Tuning an antibody Fv against a barstar domain protein from Facklamia hominis

The surface this antibody covers runs from a helical face, where acidic side chains sit among leucines and arginines, across to the target's last strand and terminal tryptophan. The target is a barstar (barnase inhibitor) domain-containing protein from Facklamia hominis.

Target sequence: MNYILDAVYCQDLKETYDYWIDLFDLPDYTGHNLDALWDAMTDRSYSRIEVNHARLFYEQLAERGLAFLDLLGDLDRDGYHQVIIKW

Starting Fv: VH: QVQLVQSGAEVKKPGSSVKVSCKASGGTLSDYLVGWVRQAPGQGLEWVGSVLPVLDLANYARKFQGRVTITADKSSNIAYMELTSLRFEDTAVYYCARGRDYDEESGSRLFYLIMGVWGQGTTVTVSS VL: QSALTQPPSASGSPGQSVTISCTGTYNDGRNGYYISWYQQHAGKVPKLMIFEDRRAHSGVPDRFSGSKSGNTASLTVSGLQAEDEADYYCSSFRLSIMVMVFGGGTKLTVL

The predicted pose of the binder on its target:
């Protein structure tokens, strides 16, 4: 399964979690925090995730955006998904 | 294949400053982590600091905070490390390094965050 | 501030396996650090061997492998050869804090 995660839609924290939940069809009760997102993403089948305009995570969310990039990197490192970063 | 060529050896007095350059050819610096690592004679590798030019984001090891500035000029493909208030213990070989090349066949791992390409090193000697 | 502890030396005979440990605080958050391993022959620049805990860099022989469990990362060199005699450094990195740390290094001697 191939997904495009476009950081253009990650303009603030609420929008980022709403977009992520919608993109990956996560449960509506998914908490707006990184621990909840990690749990939801690691429960999913292996997929390929292309992250477009990844610099916008930092430009729009500052240090909090780097934490989302870390989560994506950790999913790839631990073998839960393949993550491709395009800046 | 990207190569990093550093500026030549420097002999400096205590209290002065040094600015080492690191020019990339055959590739870009802009969307890769560029790090500076030093090695004093007979010692191990020590991280000085890094810059990720695409984010205009740099950070430094705590012991160098306030004395080091690391920058990158994306248009010229040159990174710089400037170390001020030099001390005798700053005598070392200073390496620049860039994240490893992207490999489309293996997909995009976090290769840009890992120092896969190293410059030849620049010897900085601090003596009175 | 994290510290990475490596044994100062390791040794093995040709054809044997040697494991170099790297112990430190990898849990600065949920998912830990990215671990890399570098080889440095005397008088030469460092070379990346292993990245993202266990991935081999291009051109690195299959006899080099990496692993991580808890707060300990390991580099294993199997089928030890004379040219493997070098200094080996682990390093850790985490993007959200933009901090890199090197271990103190391990001198590997081939007997």
């Amino acid at each position: 399964m191939n997904y495009i995660l476009d950081a253009v839609y990650c303009q603030d924290l609420k929008e980022t979690y709403d977009y992520w939940i919608d993109l990956f069809d996560l449960p509506d009760y998914t908490g707006h925090n990184l621990d909840a997102l990690w749990d939801a993403m690691t429960d999913r089948s292996y997929s390929r995730i292309e992250v477009n305009h990844a610099r916008l995570f930092y430009e729009q969310l500052a240090e909090r955006g780097l934490a989302f990039l870390d989560l994506l990197g950790d999913l790839d490192r631990d073998g839960y998904h393949q993550v491709i970063i395009k800046w | 294949q990207v190569q990093l060529v550093q500026s030549g050896a420097e002999v400096k007095k205590p209290g002065s400053s040094v600015k080492v350059s690191c020019k990339a050819s055959g590739g870009t610096l802009s969307d890769y982590l560029v790090g500076w690592v030093r090695q004093a004679p007979g010692q191990g590798l020590e991280w000085v600091g890094s810059v990720l030019p695409v984010l205009d984001l740099a950070n430094y090891a705590r012991k160098f905070q306030g004395r080091v500035t690391i920058t990158a000029d994306k248009s010229s493909n040159i990174a710089y490390m400037e170390l001020t208030s030099l001390r005798f213990e700053d005598t070392a070989v200073y390496y620049c390094a860039r994240g490893r090349d992207y490999d489309e066949e293996s997909g995009s791992r976090l290769f840009y965050l890992i120092m896969g390409v190293w410059g030849q090193g620049t010897t900085v000697t601090v003596s009175s | 501030q994290s510290a990475l502890t490596q044994p100062p030396s390791a040794s093995g005979s040709p054809g044997q396996s040697v494991t170099i440990s790297c112990t430190g605080t990898y849990n600065d958050g949920r998912n830990g650090y990215y671990i890399s391993w570098y080889q440095q022959h005397a008088g030469k620049v460092p070379k990346l061997m292993i990245f993202e805990d266990r991935r081999a860099h291009s051109g690195v022989p299959d006899r080099f492998s990496g692993s991580k469990s808890g707060n300990t990362a390991s580099l294993t060199v199997s089928g030890l050869q004379a040219e493997d005699e070098a200094d080996y450094y682990c390093s850790s990195f985490r993007l959200s804090i933009m901090v890199m740390v090197f271990g103190g290094g391990t001198k590997l001697t081939v007997l």

All structures and outcomes here are computed, and none has been checked by experiment. H: and L: mark the antibody's heavy and light chains, and residues without a prefix belong to the target. Numbering is sequential along each chain. Each design is made from the running best and compared with it.

The first design carries L:Arg94Ile and is expected to reduce affinity. In CDR-L3, the arginine forms salt bridges with Asp70 and Asp74, though it also lies near the like-charged Arg77. Isoleucine finds no lasting contact, and its neighbours lose a contact with Leu66 and a backbone hydrogen bond to Asp70. This acidic patch seems to suit a positive side chain. The starting Fv remains the running best.

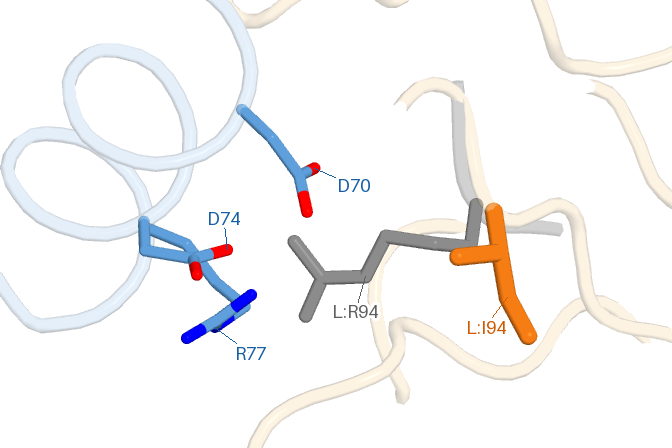
L:Arg94Ile beside Asp70, Asp74 and Arg77, with the old side chain in gray, the new one in orange and target residues in blue. Throughout, dashed lines are the polar contacts of just the one model drawn; the text goes by what most predictions agree on, which may be fewer bonds.

H:Ser108Ala, in CDR-H3, is expected to leave affinity about the same. The serine has no steady partner, and alanine only grazes Asp76 and Val83. Removing the hydroxyl neither costs nor buys much, and the mutation is not kept.

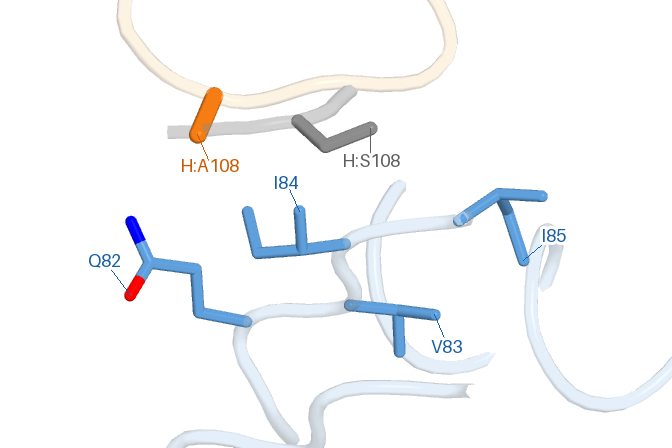
H:Ser108Ala next to the target strand from Gln82 to Ile85.

H:Arg100Gln/H:Ile114Thr is expected to enhance affinity, and it becomes the running best. Neither CDR-H3 position holds a steady contact with the target, before or after. Elsewhere, H:Leu110 replaces H:Tyr112 against Trp87, and L:Tyr34 gains a hydrogen bond to the Asp74 backbone. An indirect effect on loop shape is plausible, but the contributions of the two mutations cannot be separated.

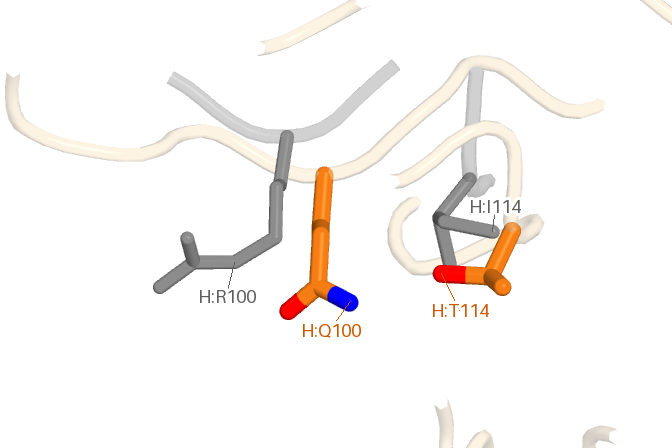
H:Arg100Gln/H:Ile114Thr, with no target residue near enough to be drawn.

With H:Ser108Val/L:Arg30Leu, predicted affinity is essentially unchanged. Where serine only skims the strand, valine rests against Ile85 and makes a backbone-to-backbone hydrogen bond with it. In CDR-L1, however, leucine gives up the arginine's salt bridge to Asp35 and its contact with Trp38, and the two contacts just gained disappear. Gains and losses may cancel. Neither mutation is carried forward.

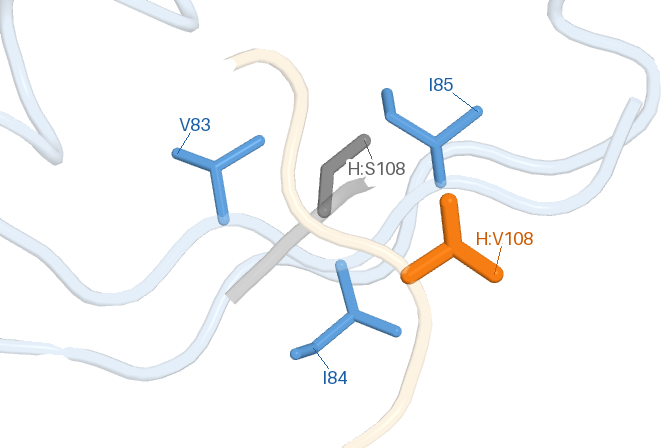
H:Ser108Val alongside Val83, Ile84 and Ile85.

H:Leu55Phe is expected to reduce affinity sharply, so leucine stays. This CDR-H2 residue nestles among the target's Arg55, Tyr58 and Trp87. With phenylalanine, the complex cannot be modelled reliably, which leaves no new contacts to interpret. The rigid ring may simply be too large for the space.

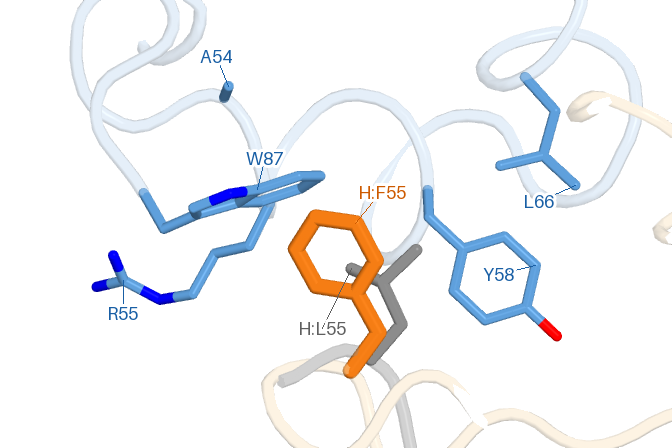
H:Leu55Phe overlaid on the earlier pose, among the target's Ala54, Arg55, Tyr58, Leu66 and Trp87.

The pair H:Glu104Trp/L:Leu95Tyr is expected to reduce affinity greatly and is dropped. Tryptophan reaches Arg48 and Ile84, whereas glutamate hardly meets Gln82. Tyrosine keeps the leucine's contact with Leu69 and adds Trp87, but loses Leu66 and the backbone hydrogen bond to Asp70. New hydrophobic contacts clearly do not guarantee a better design, although this pair alone cannot show which mutation does the harm.

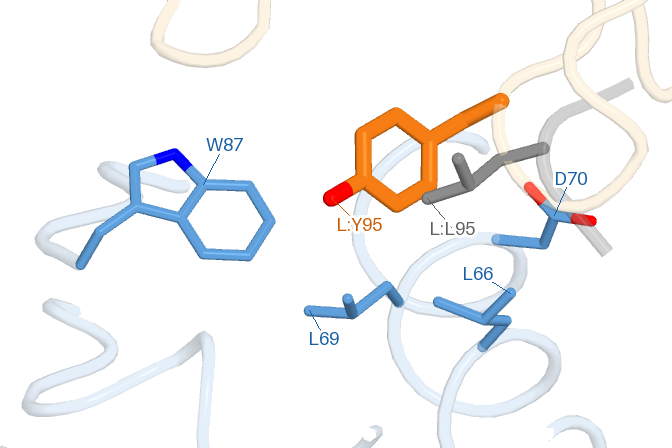
L:Leu95Tyr with Leu66, Leu69, Asp70 and Trp87.

Next is H:Leu57Ile/L:Ser96Arg, which is expected to reduce affinity. Isoleucine retains Tyr58 but loses Leu66. Arginine trades the serine's side-chain hydrogen bond to Asp70 for a salt bridge and lies against Ala67 instead of Leu66. Both positions thus let go of the same hydrophobic residue, which may outweigh the new charge pair. The running best is unchanged.

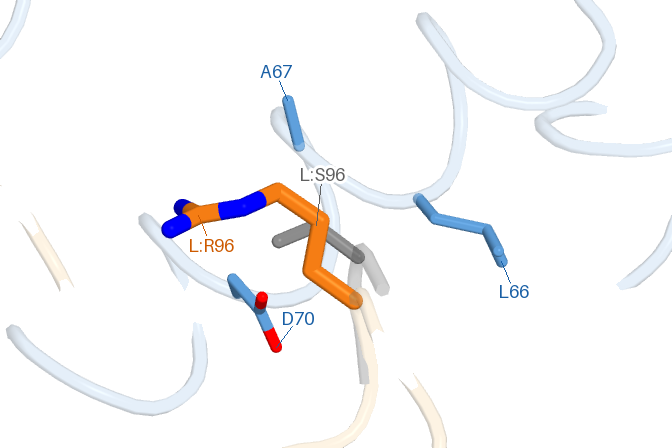
L:Ser96Arg near Leu66, Ala67 and Asp70.

A large drop in affinity is predicted for H:Val54Gln. Valine sits against Trp87, while the glutamine variant yields no trustworthy binding geometry. A longer, polar side chain is probably a poor substitute for a compact hydrophobic one beside the indole ring, and valine is retained.

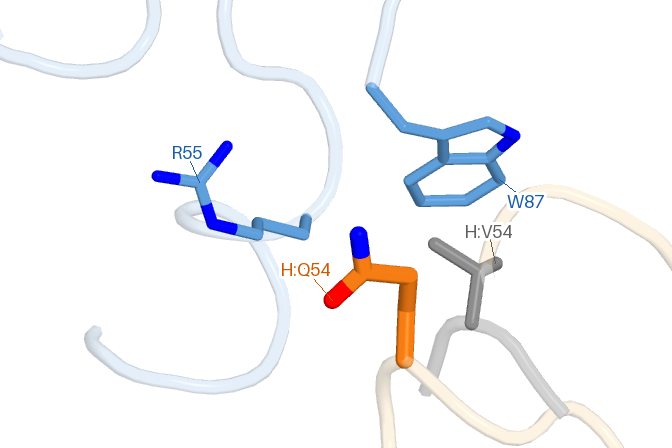
H:Val54Gln beside the target's Arg55 and Trp87.

L:Tyr33Asp, in CDR-L1, is expected to enhance affinity and joins the running best. Both residues hydrogen bond to Arg77 through their own backbone, so the direct contact is the same. H:Tyr112 now meets Ile85 and takes over from H:Leu110 at Trp87, and L:Ser96 settles against Asp70. A negative charge near Arg77 may help, though no salt bridge from the aspartate appears.

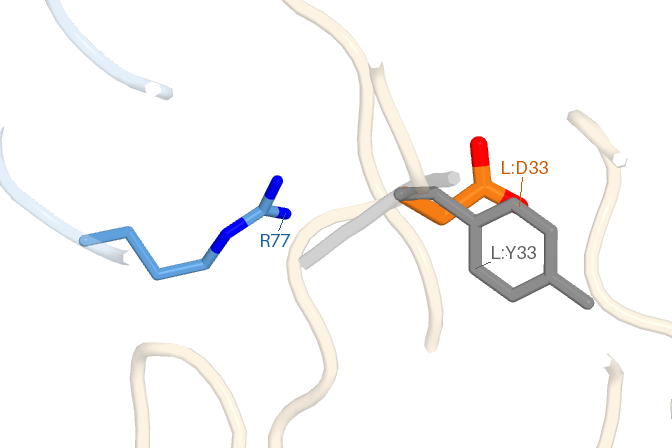
L:Tyr33Asp next to Arg77.

H:Val54Leu is expected to reduce affinity and is set aside. Leucine keeps Trp87 and also touches the target's Arg55, but neighbouring H:Leu55 loses its own hold on Trp87. L:Asn31 gains a hydrogen bond to Asp74, apparently without making up the difference. Taken with the glutamine result, this suggests that the position needs a small side chain as well as a nonpolar one.

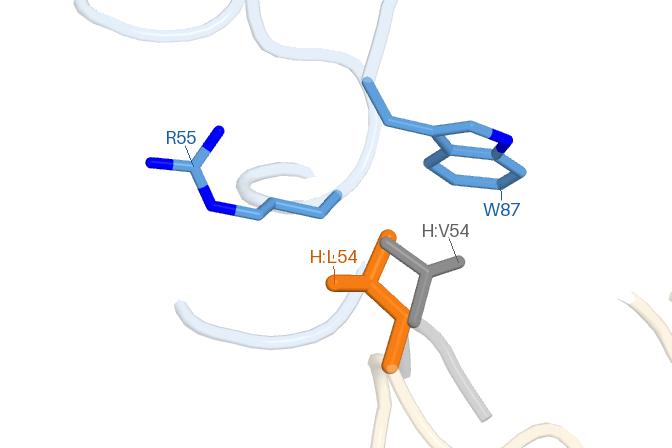
H:Val54Leu with the target's Arg55 and Trp87.

On its own, L:Leu95Tyr is expected to reduce affinity severely, so it could account for the earlier result with H:Glu104Trp. This time tyrosine keeps both Leu69 and the backbone hydrogen bond to Asp70 while reaching Trp87, and L:Ser96 loses its close fit against Asp70. Those modest changes do not explain so large a loss. Crowding by the ring is one possibility. Leucine stays.

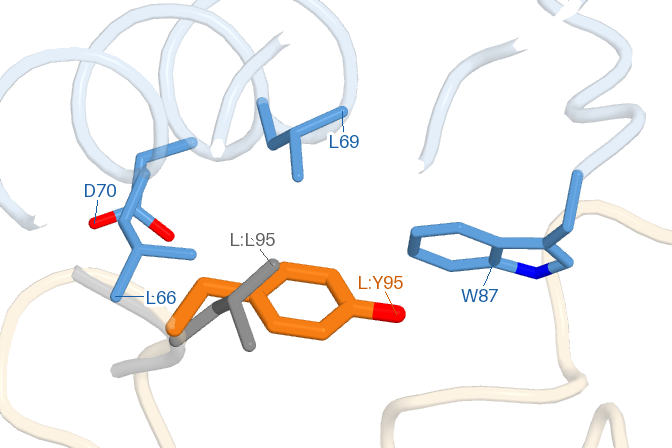
L:Leu95Tyr among Leu66, Leu69, Asp70 and Trp87.

For H:Gly107Asn/H:Leu110Ile, the expectation is reduced affinity, and neither mutation is kept. Glycine brushes the strand from Ile84 to Lys86, whereas asparagine brushes only Gln82. Isoleucine loses the leucine's contact with Gly73. The salt bridge from H:Arg109 to Asp76 also goes, along with light-chain contacts to Asp70 and Arg77. Replacing a flexible glycine or adding a beta-branched residue could each reshape CDR-H3.

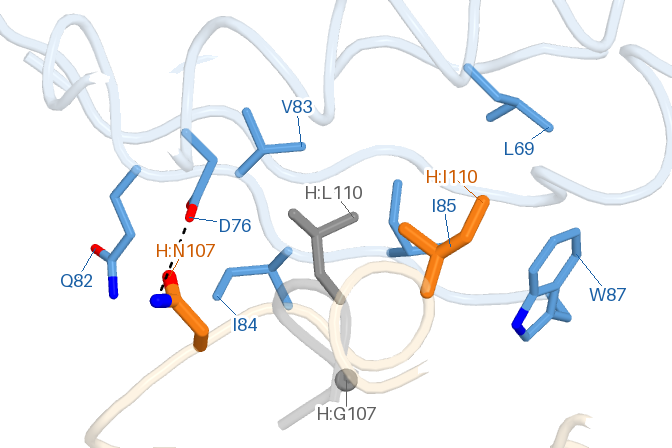
H:Gly107Asn/H:Leu110Ile with Leu69, Asp76, Gln82 to Ile85, and Trp87.

L:Arg94Leu is expected to reduce affinity by a wide margin. In this comparison, arginine and leucine both make only glancing contact with Asp70, and L:Tyr34 loses a hydrogen bond to Asp74. The contacts say little about the size of the effect. Still, both hydrophobic replacements fare badly, which points to a preference for positive charge near these aspartates. Arginine remains.

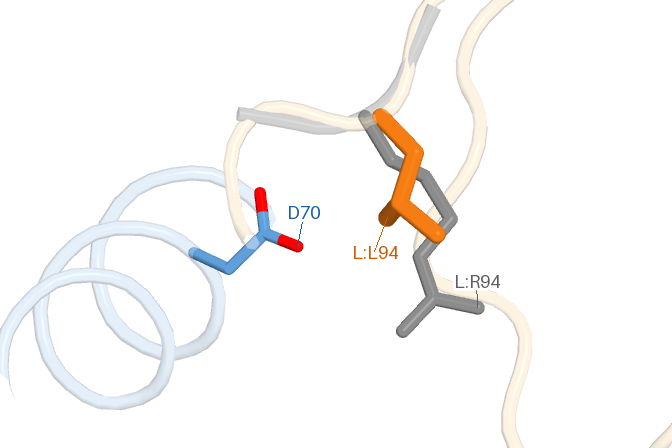
L:Arg94Leu beside Asp70.

H:Ser108His/H:Arg109Asp is expected to reduce affinity and is discarded. Histidine hydrogen bonds to Asp76 in place of the serine's backbone pairing with Ile85. Aspartate gives up the arginine's salt bridge to Asp76 and its contacts with Gln82 and Ile84, instead lying against Ile85 and bonding to its backbone. A carboxylate may be unwelcome on this acidic and hydrophobic surface, but either mutation could be responsible.

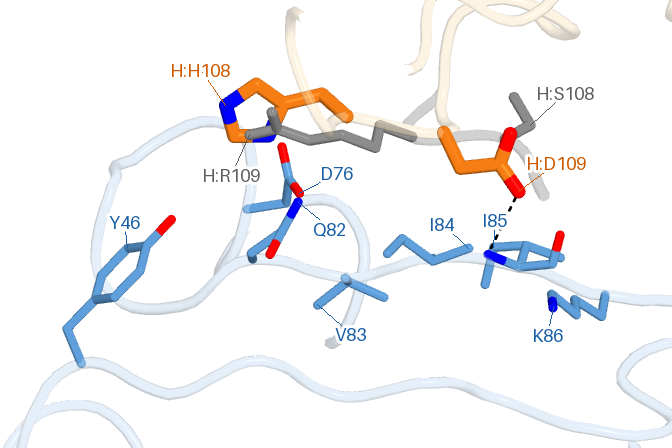
H:Ser108His/H:Arg109Asp with Tyr46, Asp76 and the strand from Gln82 to Lys86.

In CDR-L2, L:Arg55Ile is expected to reduce affinity. The arginine forms a salt bridge with Asp76, while isoleucine makes no persistent contact with the target. Losing a charge pair with nothing in return is the likely cause, and the running best keeps its arginine.

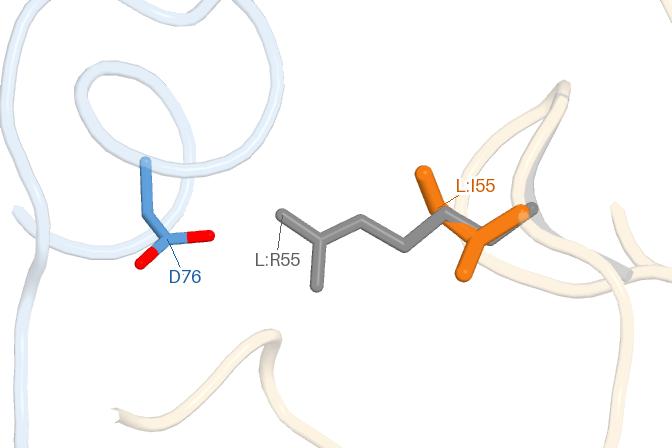
L:Arg55Ile near Asp76.

H:Arg109Leu is expected to enhance affinity and is carried forward. The arginine's contacts with Asp76, Gln82 and Ile84 give way to a leucine lodged against Gly73, Ile85 and Trp87. H:Leu110 leaves Gly73, H:Asp31 gains a backbone hydrogen bond to Trp87, and H:Tyr102 engages Ile84 and the Ile85 backbone. Glycine leaves room on a helix surface, and filling that space with a nonpolar side chain appears to be worth more than the salt bridge. It also suggests that losing this bridge is not enough to explain the earlier setbacks in CDR-H3.

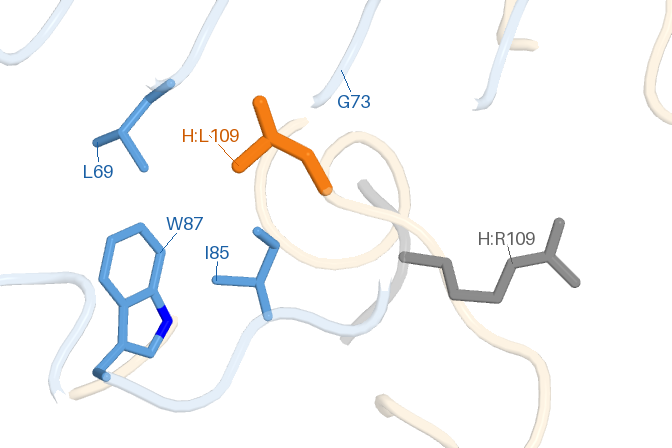
H:Arg109Leu among Leu69, Gly73, Ile85 and Trp87, with the unmutated binder overlaid on the variant's pose.

H:Asp31Asn, in CDR-H1, is expected to have little effect on affinity. Asparagine still leans on Trp87, although the backbone hydrogen bond to it is gone. Neither that bond nor the negative charge seems essential, and the mutation is not adopted.

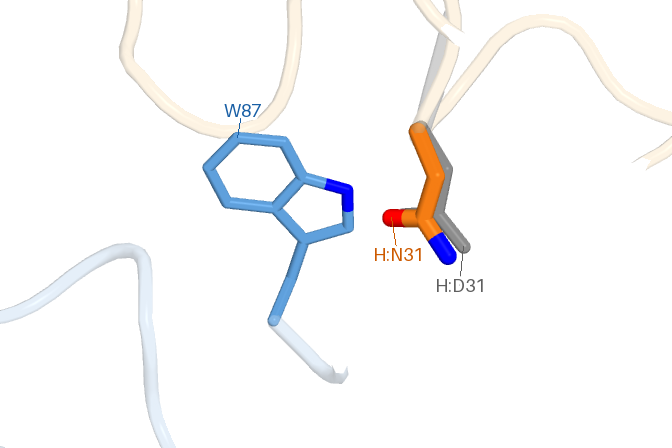
H:Asp31Asn next to Trp87.

Predicted affinity holds roughly steady with H:Tyr102Leu. Tyrosine lies along Ile84 and Ile85 and hydrogen bonds to the Ile85 backbone, whereas leucine has no stable partner. H:Glu105 also loses its backbone hydrogen bond to Gln82. However, H:Gly107 now pairs backbone to backbone with Ile85, and L:Arg30 reaches Leu34. CDR-H3 seems able to hold this strand in more than one way. Tyrosine stays.

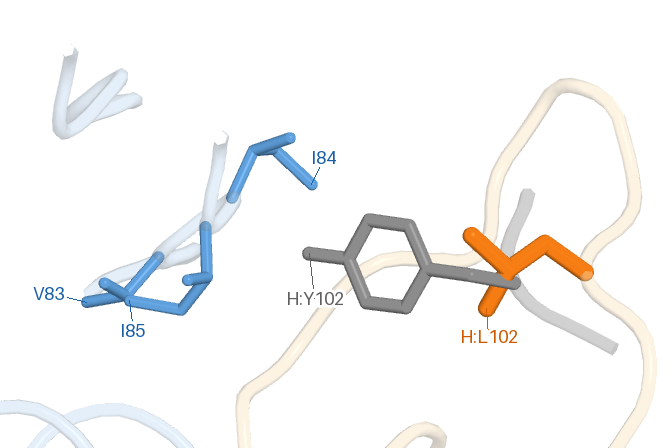
H:Tyr102Leu alongside Val83, Ile84 and Ile85.

The best design overall is H:Arg100Gln/H:Arg109Leu/H:Ile114Thr/L:Tyr33Asp. It is expected to enhance affinity greatly over the starting Fv, and its interface is modelled with confidence.

Final Fv: VH: QVQLVQSGAEVKKPGSSVKVSCKASGGTLSDYLVGWVRQAPGQGLEWVGSVLPVLDLANYARKFQGRVTITADKSSNIAYMELTSLRFEDTAVYYCARGQDYDEESGSLLFYLTMGVWGQGTTVTVSS VL: QSALTQPPSASGSPGQSVTISCTGTYNDGRNGDYISWYQQHAGKVPKLMIFEDRRAHSGVPDRFSGSKSGNTASLTVSGLQAEDEADYYCSSFRLSIMVMVFGGGTKLTVL

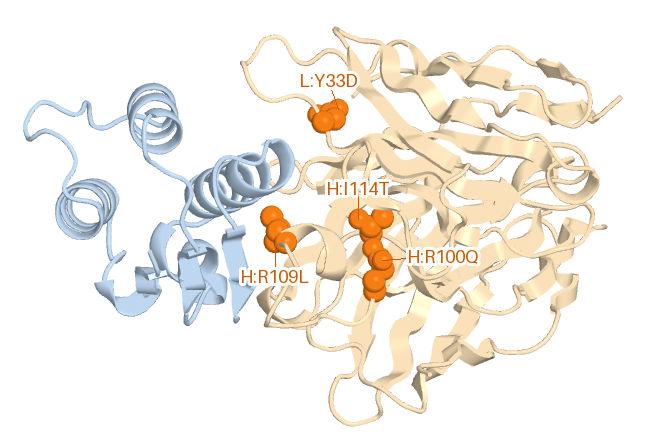
The whole final complex, with the target in pale blue, the binder in pale orange and side chains that differ from the start as orange spheres.

The predictions favor a binder that covers the target's hydrophobic surface with closely fitting aliphatic side chains. H:Val54 and H:Leu55 sit against Trp87 and Arg55, L:Leu95 covers Leu66 and Leu69, and H:Leu109 lies between Gly73, Ile85 and Trp87. Size appears to matter, so avoid lengthening H:Val54 or putting aromatic rings in place of H:Leu55 and L:Leu95. Keeping H:Leu57 and L:Ser96 against Leu66 also looks prudent, as does keeping H:Gly107 and H:Leu110, though that evidence comes only from paired mutations.

On the charged helical face, the predictions favor complementary charges from the light chain: L:Arg94 near Asp70 and Asp74, L:Arg55 at Asp76, and L:Asp33 near Arg77. Avoid exchanging either of those arginines for a hydrophobic residue. H:Gln100 and H:Thr114 are favored together despite making no steady target contact, while H:Asp31, H:Tyr102 and H:Ser108 each tolerate a substitution with little predicted change.